# Editing a minibinder against a glycosyl transferase family 1 domain-containing protein

Our target had this sequence: MKIAVLHAYPPEPDGLSIQGYLLYRGLKKIGIDCMPCHYNPSFQKQWVLSAYKPDVAIGIGSWTYTPNIVTSPQNNGVTPIPWFVANGWVANYHKILSELPLGFTTSQWVKDTFKRDGVDVKNYKVLPIGFDPEEIKPIPRTDPKIVCLREMLGVQPHEKMILTVGGDATSKGAQEMFKALAEIDKDFKDWKYVIKASESECAEGHNEEEDNLIDELELDRGKIVRLSGMYSHDFMAYLLSACDIYAAPSRLEGFGMIQMEANACGRPVISINVGGPVDTIVHGRTGFLAEVGETVKLHEEFAYEWMGFDADYKIKFDKPKVFAYRASIPDLVKYTKQLLTDDKLREEMGQNGYEHAMQNFQYPDVAKKAVGMIQETLGIE

We began with this 64-residue minibinder: MTEKERQILQLQYMLEKVLEIKKDDFSAEDVKEIRRQLGEIMIKDGEVDMHASIIFLIQVLFSN

In silico complex, binder last:
């Protein structure tokens, strides 16, 4: 069996490139003849599809922005196996997607979203994103870099560090966490909230909304620490291992790679009981999943030519579609306060999270799972 | 001592911790440049920019 992985080379620091490169490395580690490739049209992509001529091409992408992970293999006589991370809606290509002999989705929620939007999902299998346990691992709190990092972040020895990471902190649930922390702060004060985000990747106005909300809630700005900028490859393991609690009650999440990585660093996770986090977090064992407190529904959305339409226009939905969620603030208060105040529970959930990640999400095991599903579904040896 | 003086001493202490942790990673010229860059970042409009200085120090600690 020869496998091409589209969106696997060159290894770039974004989540889709990491997902693809980990699959490629996993396939190599288990002895599969495979070739990494860029997802965009290029001489390399054409050579891989037409001259290397794999049996299948696994393409990583979101449905909305990278339909060519399906169409490029098909145009070259290569069986496409898209691995979708979509966390919105299926705008186009419903017939092609319904007719695929095999597709992967990063979570059950992504598969359910495809079914909701009119794709026949009988040939879709859930394939979680992996991690490299040599790169993402627990680092002891006595490590000089951890001690130094916590000190520079102003986290005192008696304080608990809560962490959110994402290009857009609001989309990861930071505003819901502010509301929860404002309630918690009334009777527990020994916390710091660290937010690692990117001003260039945040949705317009979200940073301003966050700042306004902090003021409205009368939160102490000295307890909220923002990180931005570029860091070394190993920084995520140190940052995740420096926190006491990883919190991402994400408004929309297709898988939750950083939630899984926080567990792999031995940290309990607070997230939301919808989307990708349902597949990665075991409620009450590796962390807590707050219930959905609110849904955001739209009657229309923009469609663009690059999605395969004849022109840019607005699509109106017969029924409003769910595009985002908001976690229950009472649940966030309850679960965050439990993890802040119960050292034994926090440590036990962190250890359970580590064991869960090691058992289910190691990148070579993800590659084995992918190959097994290809063999079973397509009969390729 | 003044608040400004306390902040400067805090940042210098943090810098020396970072440089000791990373001592095998930097040449003498690298250290000289790191000290120069912190000096440029640390004072903004006559006041200590603690946030920018701390971000820079974390980036030095997790560089390469």
């Amino acid at each position: 069996m020869k496998i091409a992985v589209l969106h696997a080379y060159p290894p770039e620091p974004d989540g889709l490139s990491i997902q693809g490169y980990l699959l490629y490395r996993g396939l190599k580690k288990i002895g599969i003849d495979c070739m990494p490739c860029h997802y965009n049209p290029s001489f390399q992509k054409q050579w891989v599809l037409s001259a290397y001529k794999p049996d299948v091409a696994i393409g990583i992408g979101s449905w909305t922005y990278t339909p060519n992970i399906v169409t490029s293999p098909q145009n070259n006589g290569v069986t496409p196996i898209p691995w979708f991370v979509a966390n919105g809606w299926v705008a186009n290509y419903h017939k092609i997607l319904s007719e695929l002999p095999l597709g992967f989705t990063t979570s059950q929620w992504v598969k359910d979203t495809f079914k909701r939007d009119g794709v026949d999902v009988k040939n879709y299998k859930v394939l979680p994103i992996g991690f490299d346990p040599e790169e993402i691992k627990p680092i002891p709190r006595t490590d000089p870099k951890i001690v130094c990092l916590r000190e520079m972040l102003g986290v005192q020895p008696h304080e608990k560090m809560i962490l959110t990471v994402g290009g857009d902190a609001t989309s990861k649930g930071a505003q819901e966490m502010f509301k929860a922390l404002a309630e918690i702060d009334k009777d527990f004060k020994d916390w710091k909230y660290v937010i690692k985000a990117s001003e260039s990747e945040c949705a317009e106005g979200h940073n301003e909304e966050e700042d306004n909300l902090i003021d409205e809630l009368e939160l102490d700005r000295g307890k909220i620490v923002r990180l931005s900028g570029m860091y070394s490859h190993d920084f995520m393991a140190y940052l995740l291992s420096a926190c006491d609690i990883y919190a991402a009650p994400s408004r929309l999440e297709g898988f939750g790679m950083i939630q899984m990585e926080a567990n792999a660093c031995g940290r309990p996770v607070i997230s939301i009981n919808v989307g990708g986090p349902v597949d990665t977090i075991v409620h009450g064992r590796t962390g807590f999943l707050a219930e959905v407190g609110e849904t955001v529904k739209l009657h229309e959305e923009f469609a663009y030519e690059w999605m395969g339409f004849d022109a840019d226009y607005k699509i109106k939905f017969d029924k409003p579609k769910v595009f985002a969620y908001r976690a229950s603030i009472p649940d966030l208060v309850k679960y965050t306060k439990q993890l802040l105040t119960d050292d034994k529970l926090r440590e036990e959930m962190g250890q359970n999270g580590y064991e869960h990640a090691m058992q289910n999400f190691q990148y070579p095991d993800v590659a084995k799972k992918a190959v097994g599903m290809i063999q079973e579904t397509l009969g390729i040896e | 001592m003044t608040e400004k003086e306390r902040q400067i001493l805090q940042l210098q202490y943090m810098l020396e911790k970072v440089l000791e942790i990373k001592k095998d990673d930097f040449s003498a010229e690298d250290v000289k440049e790191i000290r120069r860059q912190l000096g440029e970042i640390m004072i903004k409009d006559g006041e200590v920019d603690m946030h920018a200085s701390i971000i820079f120090l974390i980036q030095v600690l997790f560089s390469n």

The site on the target comprised a helical stretch from Pro144 to Leu153, helical Phe235 and Tyr238, and a strand and loop from Arg226 to Ser232. The binder faced it with its first and third helices. As we go, residues numbered up to 64 are the binder's, and higher numbers are the target's.

Our verdicts on binding came from assessing predicted interfaces, so structures and outcomes alike were computed, not measured. Each mutant was compared with its parent, the best design up to that point.

## Isoleucine 58 to arginine

We changed isoleucine 58 to arginine, and the modelled interface deteriorated drastically. From the third helix, Ile58 had rested against the target's Leu149, Met152, Tyr231 and Phe235. With arginine, the binder could not be placed reliably at all. Burying a charge among those hydrophobic side chains was probably too costly. We kept the parent.

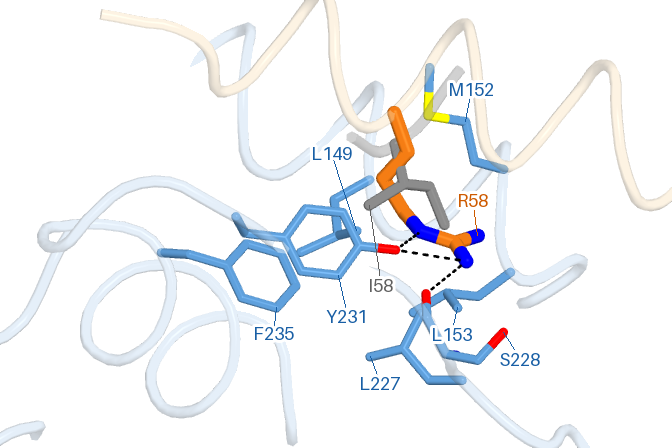
Isoleucine 58 to arginine beside the target's Leu149, Met152, Tyr231 and Phe235, with the old side chain gray, the new one orange and target residues blue. These views use one predicted model apiece and draw its polar contacts as dashes; a bond that most other predictions lack is treated as absent in the text.

## Isoleucine 21 to methionine, asparagine 64 to leucine

Changing isoleucine 21 to methionine and asparagine 64 to leucine lowered predicted affinity. In the first helix, Met21 met Pro144, Lys145 and Cys148 just as isoleucine had. At the binder's tail, Asn64 had only grazed Ser232, whereas leucine lay against both Ser232 and Tyr231. These contacts did not explain the decline, and neither edit was retained.

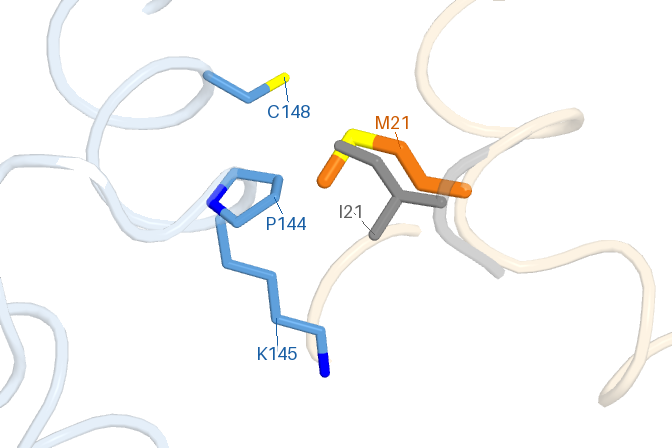
Isoleucine 21 to methionine, with the target's Pro144, Lys145 and Cys148.

## Isoleucine 58 to valine, leucine 61 to valine

With isoleucine 58 to valine and leucine 61 to valine, the modelled interface deteriorated. Val58 kept isoleucine's partners. One helical turn along, Val61 still reached Lys145 and Met152 but lost Cys148, and the binder's Val18 parted from Met152. Shortening both side chains may have loosened the packing, though we could not apportion the loss. The parent stayed.

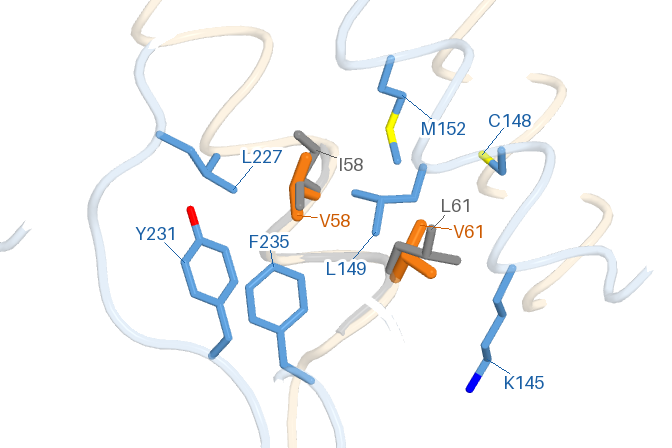
Isoleucine 58 to valine and leucine 61 to valine, with the target's Lys145, Cys148, Leu149, Met152, Tyr231 and Phe235.

## Histidine 51 to glutamine

Histidine 51 to glutamine left predicted affinity essentially unchanged. This third-helix histidine had leaned on the target's Arg226, while glutamine merely brushed Arg226 and Ser228. Meanwhile, the binder's Ile55 settled against Ser228 and Tyr231. Either these shifts balanced out or this edge of the site mattered little. We stayed with histidine.

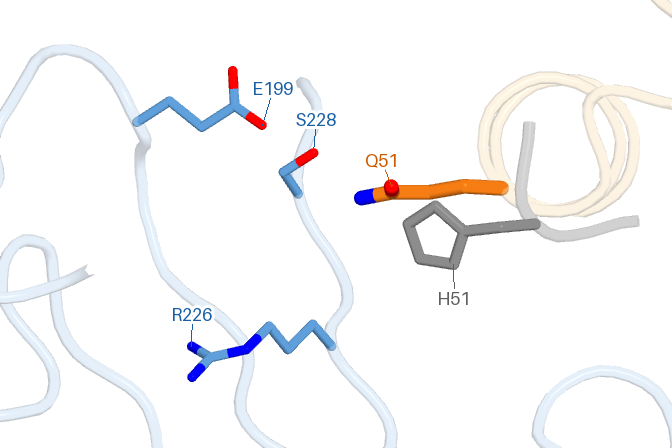
Histidine 51 to glutamine, with the target's Arg226 and Ser228.

## Phenylalanine 62 to tryptophan

Predicted affinity was lower after we changed phenylalanine 62 to tryptophan. Near the end of the third helix, Phe62 had nestled among Lys145, Leu149, Phe235 and Tyr238, its backbone hydrogen-bonded to Ser232. Tryptophan kept all this, adding Tyr231 and a backbone-to-backbone bond with Ser232. However, the binder's Leu61 lost Met152, so the larger ring may have disturbed its neighbour's fit. Phenylalanine remained.

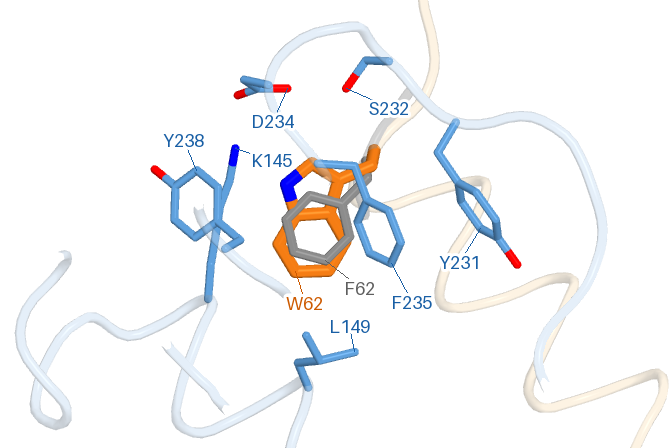
Phenylalanine 62 to tryptophan, with the target's Lys145, Leu149, Tyr231, Ser232, Phe235 and Tyr238.

## Methionine 14 to valine

When we changed methionine 14 to valine, the modelled interface held about level. Both side chains reached from the first helix to the target's Met152. Elsewhere, Ile55 gained Ser228 and Tyr231, and Ile58 gained Leu227, while Val18 lost Met152 and Phe62 lost Leu149. A smaller hydrophobic residue seemed adequate here, but we did not carry it forward.

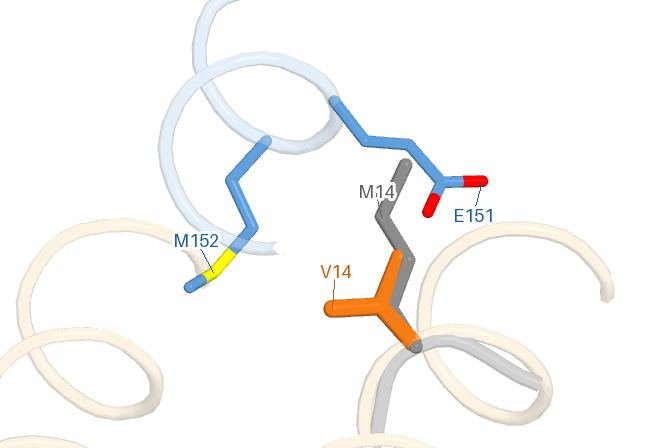
Methionine 14 to valine, with the target's Glu151 and Met152.

## Phenylalanine 62 to histidine

Phenylalanine 62 to histidine made predicted affinity much lower. Histidine kept Lys145, Phe235, Tyr238 and the backbone bond to Ser232, but no longer reached Leu149. Its smaller, more polar ring probably suited this greasy pocket poorly. Together with tryptophan, it suggested that both size and hydrophobicity mattered. We kept the parent.

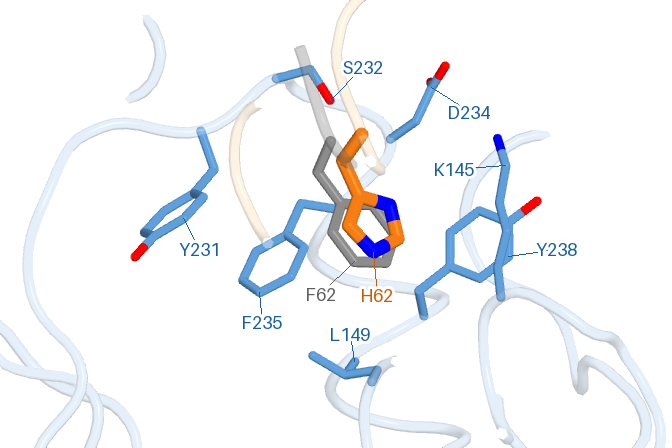
Phenylalanine 62 to histidine, with the target's Lys145, Leu149, Ser232, Phe235 and Tyr238.

## Leucine 9 to alanine, valine 31 to alanine

We changed leucine 9 to alanine and valine 31 to alanine, and the modelled interface improved. These positions, in the first and second helices, had no lasting contact with the target before or after. Farther away, His51 formed a hydrogen bond to Ser228, and Ile55 met Ser228 and Tyr231.

Perhaps the helices had settled differently, but those same Ile55 contacts had appeared earlier without benefit. The cause remained unclear, and neither alanine could be credited alone. This mutant became the parent.

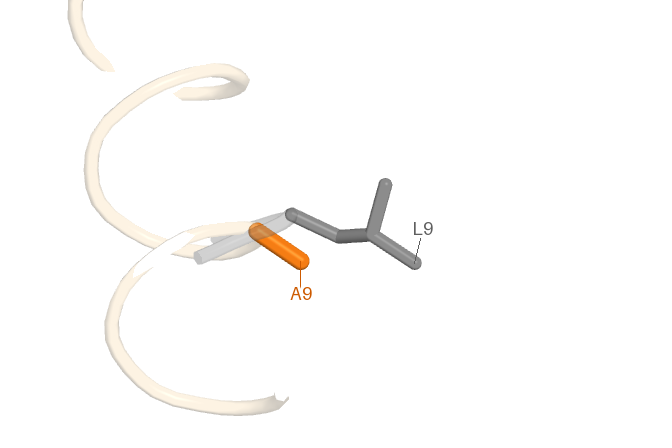
Leucine 9 to alanine, with no target residue near enough to be drawn.

## Methionine 14 to lysine, glutamine 59 to methionine

After methionine 14 to lysine and glutamine 59 to methionine, the modelled interface deteriorated severely. Met14 had touched Met152, while Gln59, in the third helix, had lain against Tyr231 and hydrogen-bonded to the backbone of Met230. The mutant had no dependable bound arrangement. Lysine brought charge to a hydrophobic contact, and methionine could not replace glutamine's hydrogen bond. Either or both could have been responsible, and both were discarded.

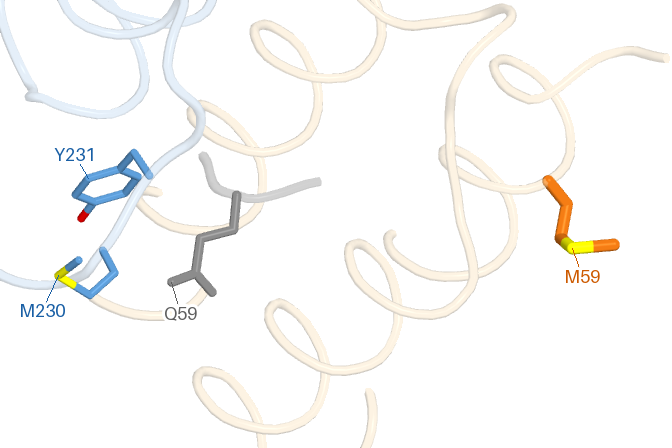
Glutamine 59 to methionine, with the mutant laid onto the parent's pose beside the target's Met230 and Tyr231.

## Lysine 17 to leucine

Predicted affinity fell steeply with lysine 17 to leucine. From the first helix, Lys17 had formed a salt bridge with the target's Glu151. Leucine touched Cys148 instead, and Phe62 lost Leu149. A small hydrophobic contact apparently could not make up for the missing charge pair, so lysine stayed.

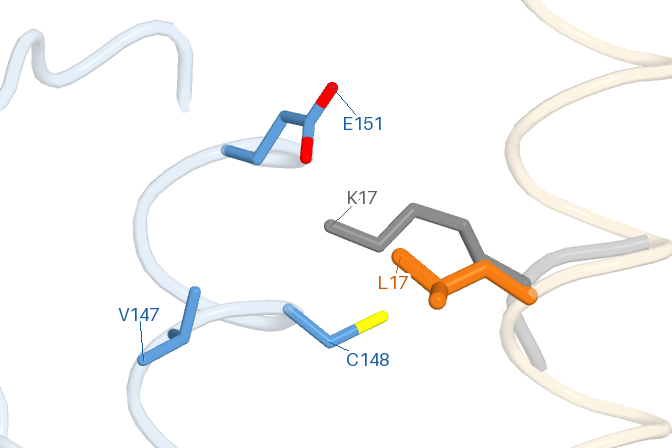
Lysine 17 to leucine, with the target's Val147, Cys148 and Glu151.

## Leucine 61 to alanine

Leucine 61 to alanine caused a large deterioration in the modelled interface. In this parent, Leu61 had pressed against Lys145 and Cys148; alanine only skimmed Lys145 and Met152. Ile21, Ile55 and Ile58 found new partners, but the binder lost its contacts from His51 and Ile55 to Ser228, and from Ile55 to Tyr231. A lone methyl group probably left too much space against the target's helix. We retained leucine.

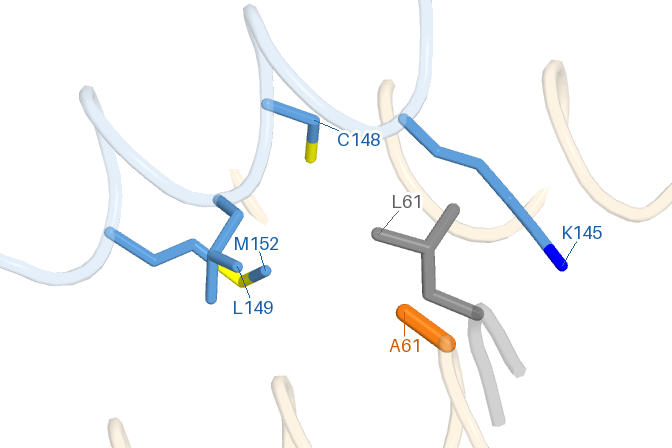
Leucine 61 to alanine, with the target's Lys145, Cys148, Leu149 and Met152.

## Methionine 14 to phenylalanine

With methionine 14 to phenylalanine, predicted affinity was higher. Methionine had contacted only Met152, whereas the ring covered Glu151 too. Next door, the binder's Tyr13 now lay against Glu151 and hydrogen-bonded to it, and Lys17 gained Cys148.

The broad aromatic face probably seated the first helix more snugly. The Ser228 and Tyr231 contacts that had accompanied the alanine pair disappeared, suggesting that they were dispensable. This mutant became the parent.

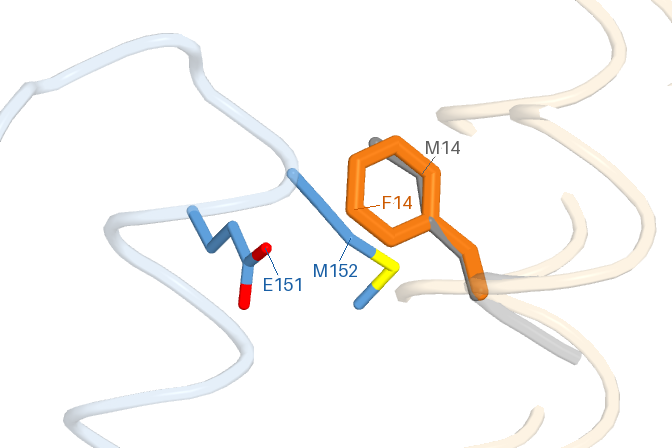
Methionine 14 to phenylalanine, with the target's Glu151 and Met152.

## Phenylalanine 14 to tyrosine

Phenylalanine 14 to tyrosine made little difference to predicted affinity. Tyrosine preserved the packing on Glu151 and Met152 and added a hydrogen bond to the Glu151 backbone, while Lys17 lost Cys148. A new hydrogen bond often just replaces one with water, which may explain the draw. We kept phenylalanine.

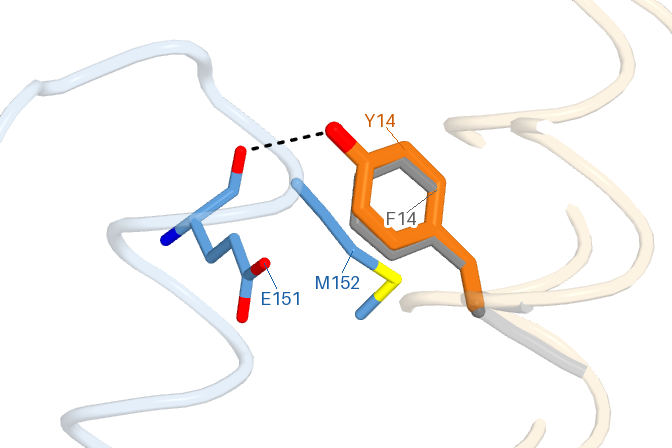
Phenylalanine 14 to tyrosine, with the target's Glu151 and Met152.

## Leucine 57 to isoleucine, isoleucine 58 to valine

The modelled interface was much the same after leucine 57 to isoleucine and isoleucine 58 to valine. In the third helix, Ile57 packed against Met152, which leucine had scarcely reached. Val58 gave up Leu153 but kept its other partners. Among smaller shifts, Ile54 lost Met152, and His51 traded a hydrogen bond to the Arg226 backbone for packing on that residue.

Valine was therefore tolerated in this setting. That hinted that position 61 had hurt the earlier double-valine mutant, although the parents differed and Ile57 might have compensated here. We took neither edit forward.

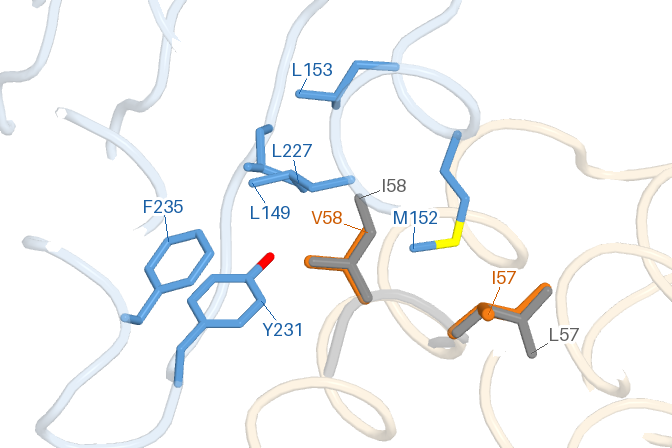
Leucine 57 to isoleucine and isoleucine 58 to valine, with the target's Leu149, Met152, Leu153, Tyr231 and Phe235.

## The resulting design and what the predictions favored

The best design combined leucine 9 to alanine, valine 31 to alanine and methionine 14 to phenylalanine. Its interface was confidently modelled and improved on the starting one.

Its sequence was: MTEKERQIAQLQYFLEKVLEIKKDDFSAEDAKEIRRQLGEIMIKDGEVDMHASIIFLIQVLFSN

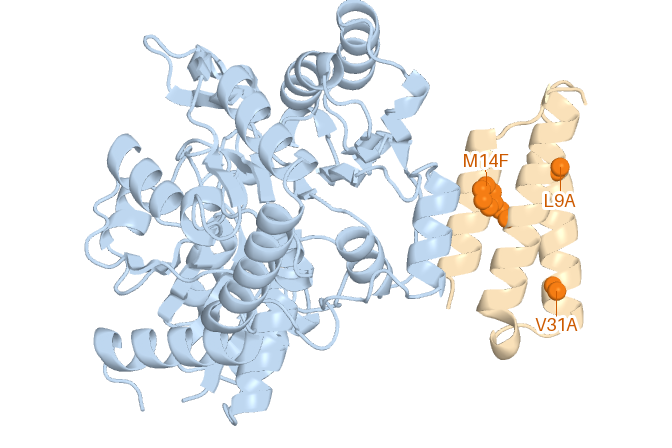
The final complex, with the target pale blue, the binder pale orange and the side chains that differ from the start as orange spheres.

The predictions favored a well-fitted hydrophobic core on the binder's third helix. That meant a branched aliphatic residue at 58 against Leu149, Met152, Tyr231 and Phe235, a full-length leucine at 61 against the target's helix, and phenylalanine at 62 between Leu149, Phe235 and Tyr238. On the first helix, they favored lysine at 17 to pair with Glu151, and phenylalanine or tyrosine at 14 over Glu151 and Met152. Gln59 and the two alanines seemed worth keeping, though none was tested alone.

The predictions argued against charge at 58, shrinking 61, a bulkier or more polar ring at 62, and giving up the salt bridge at 17. Extra contacts around Ser228 were no reliable sign of higher predicted affinity.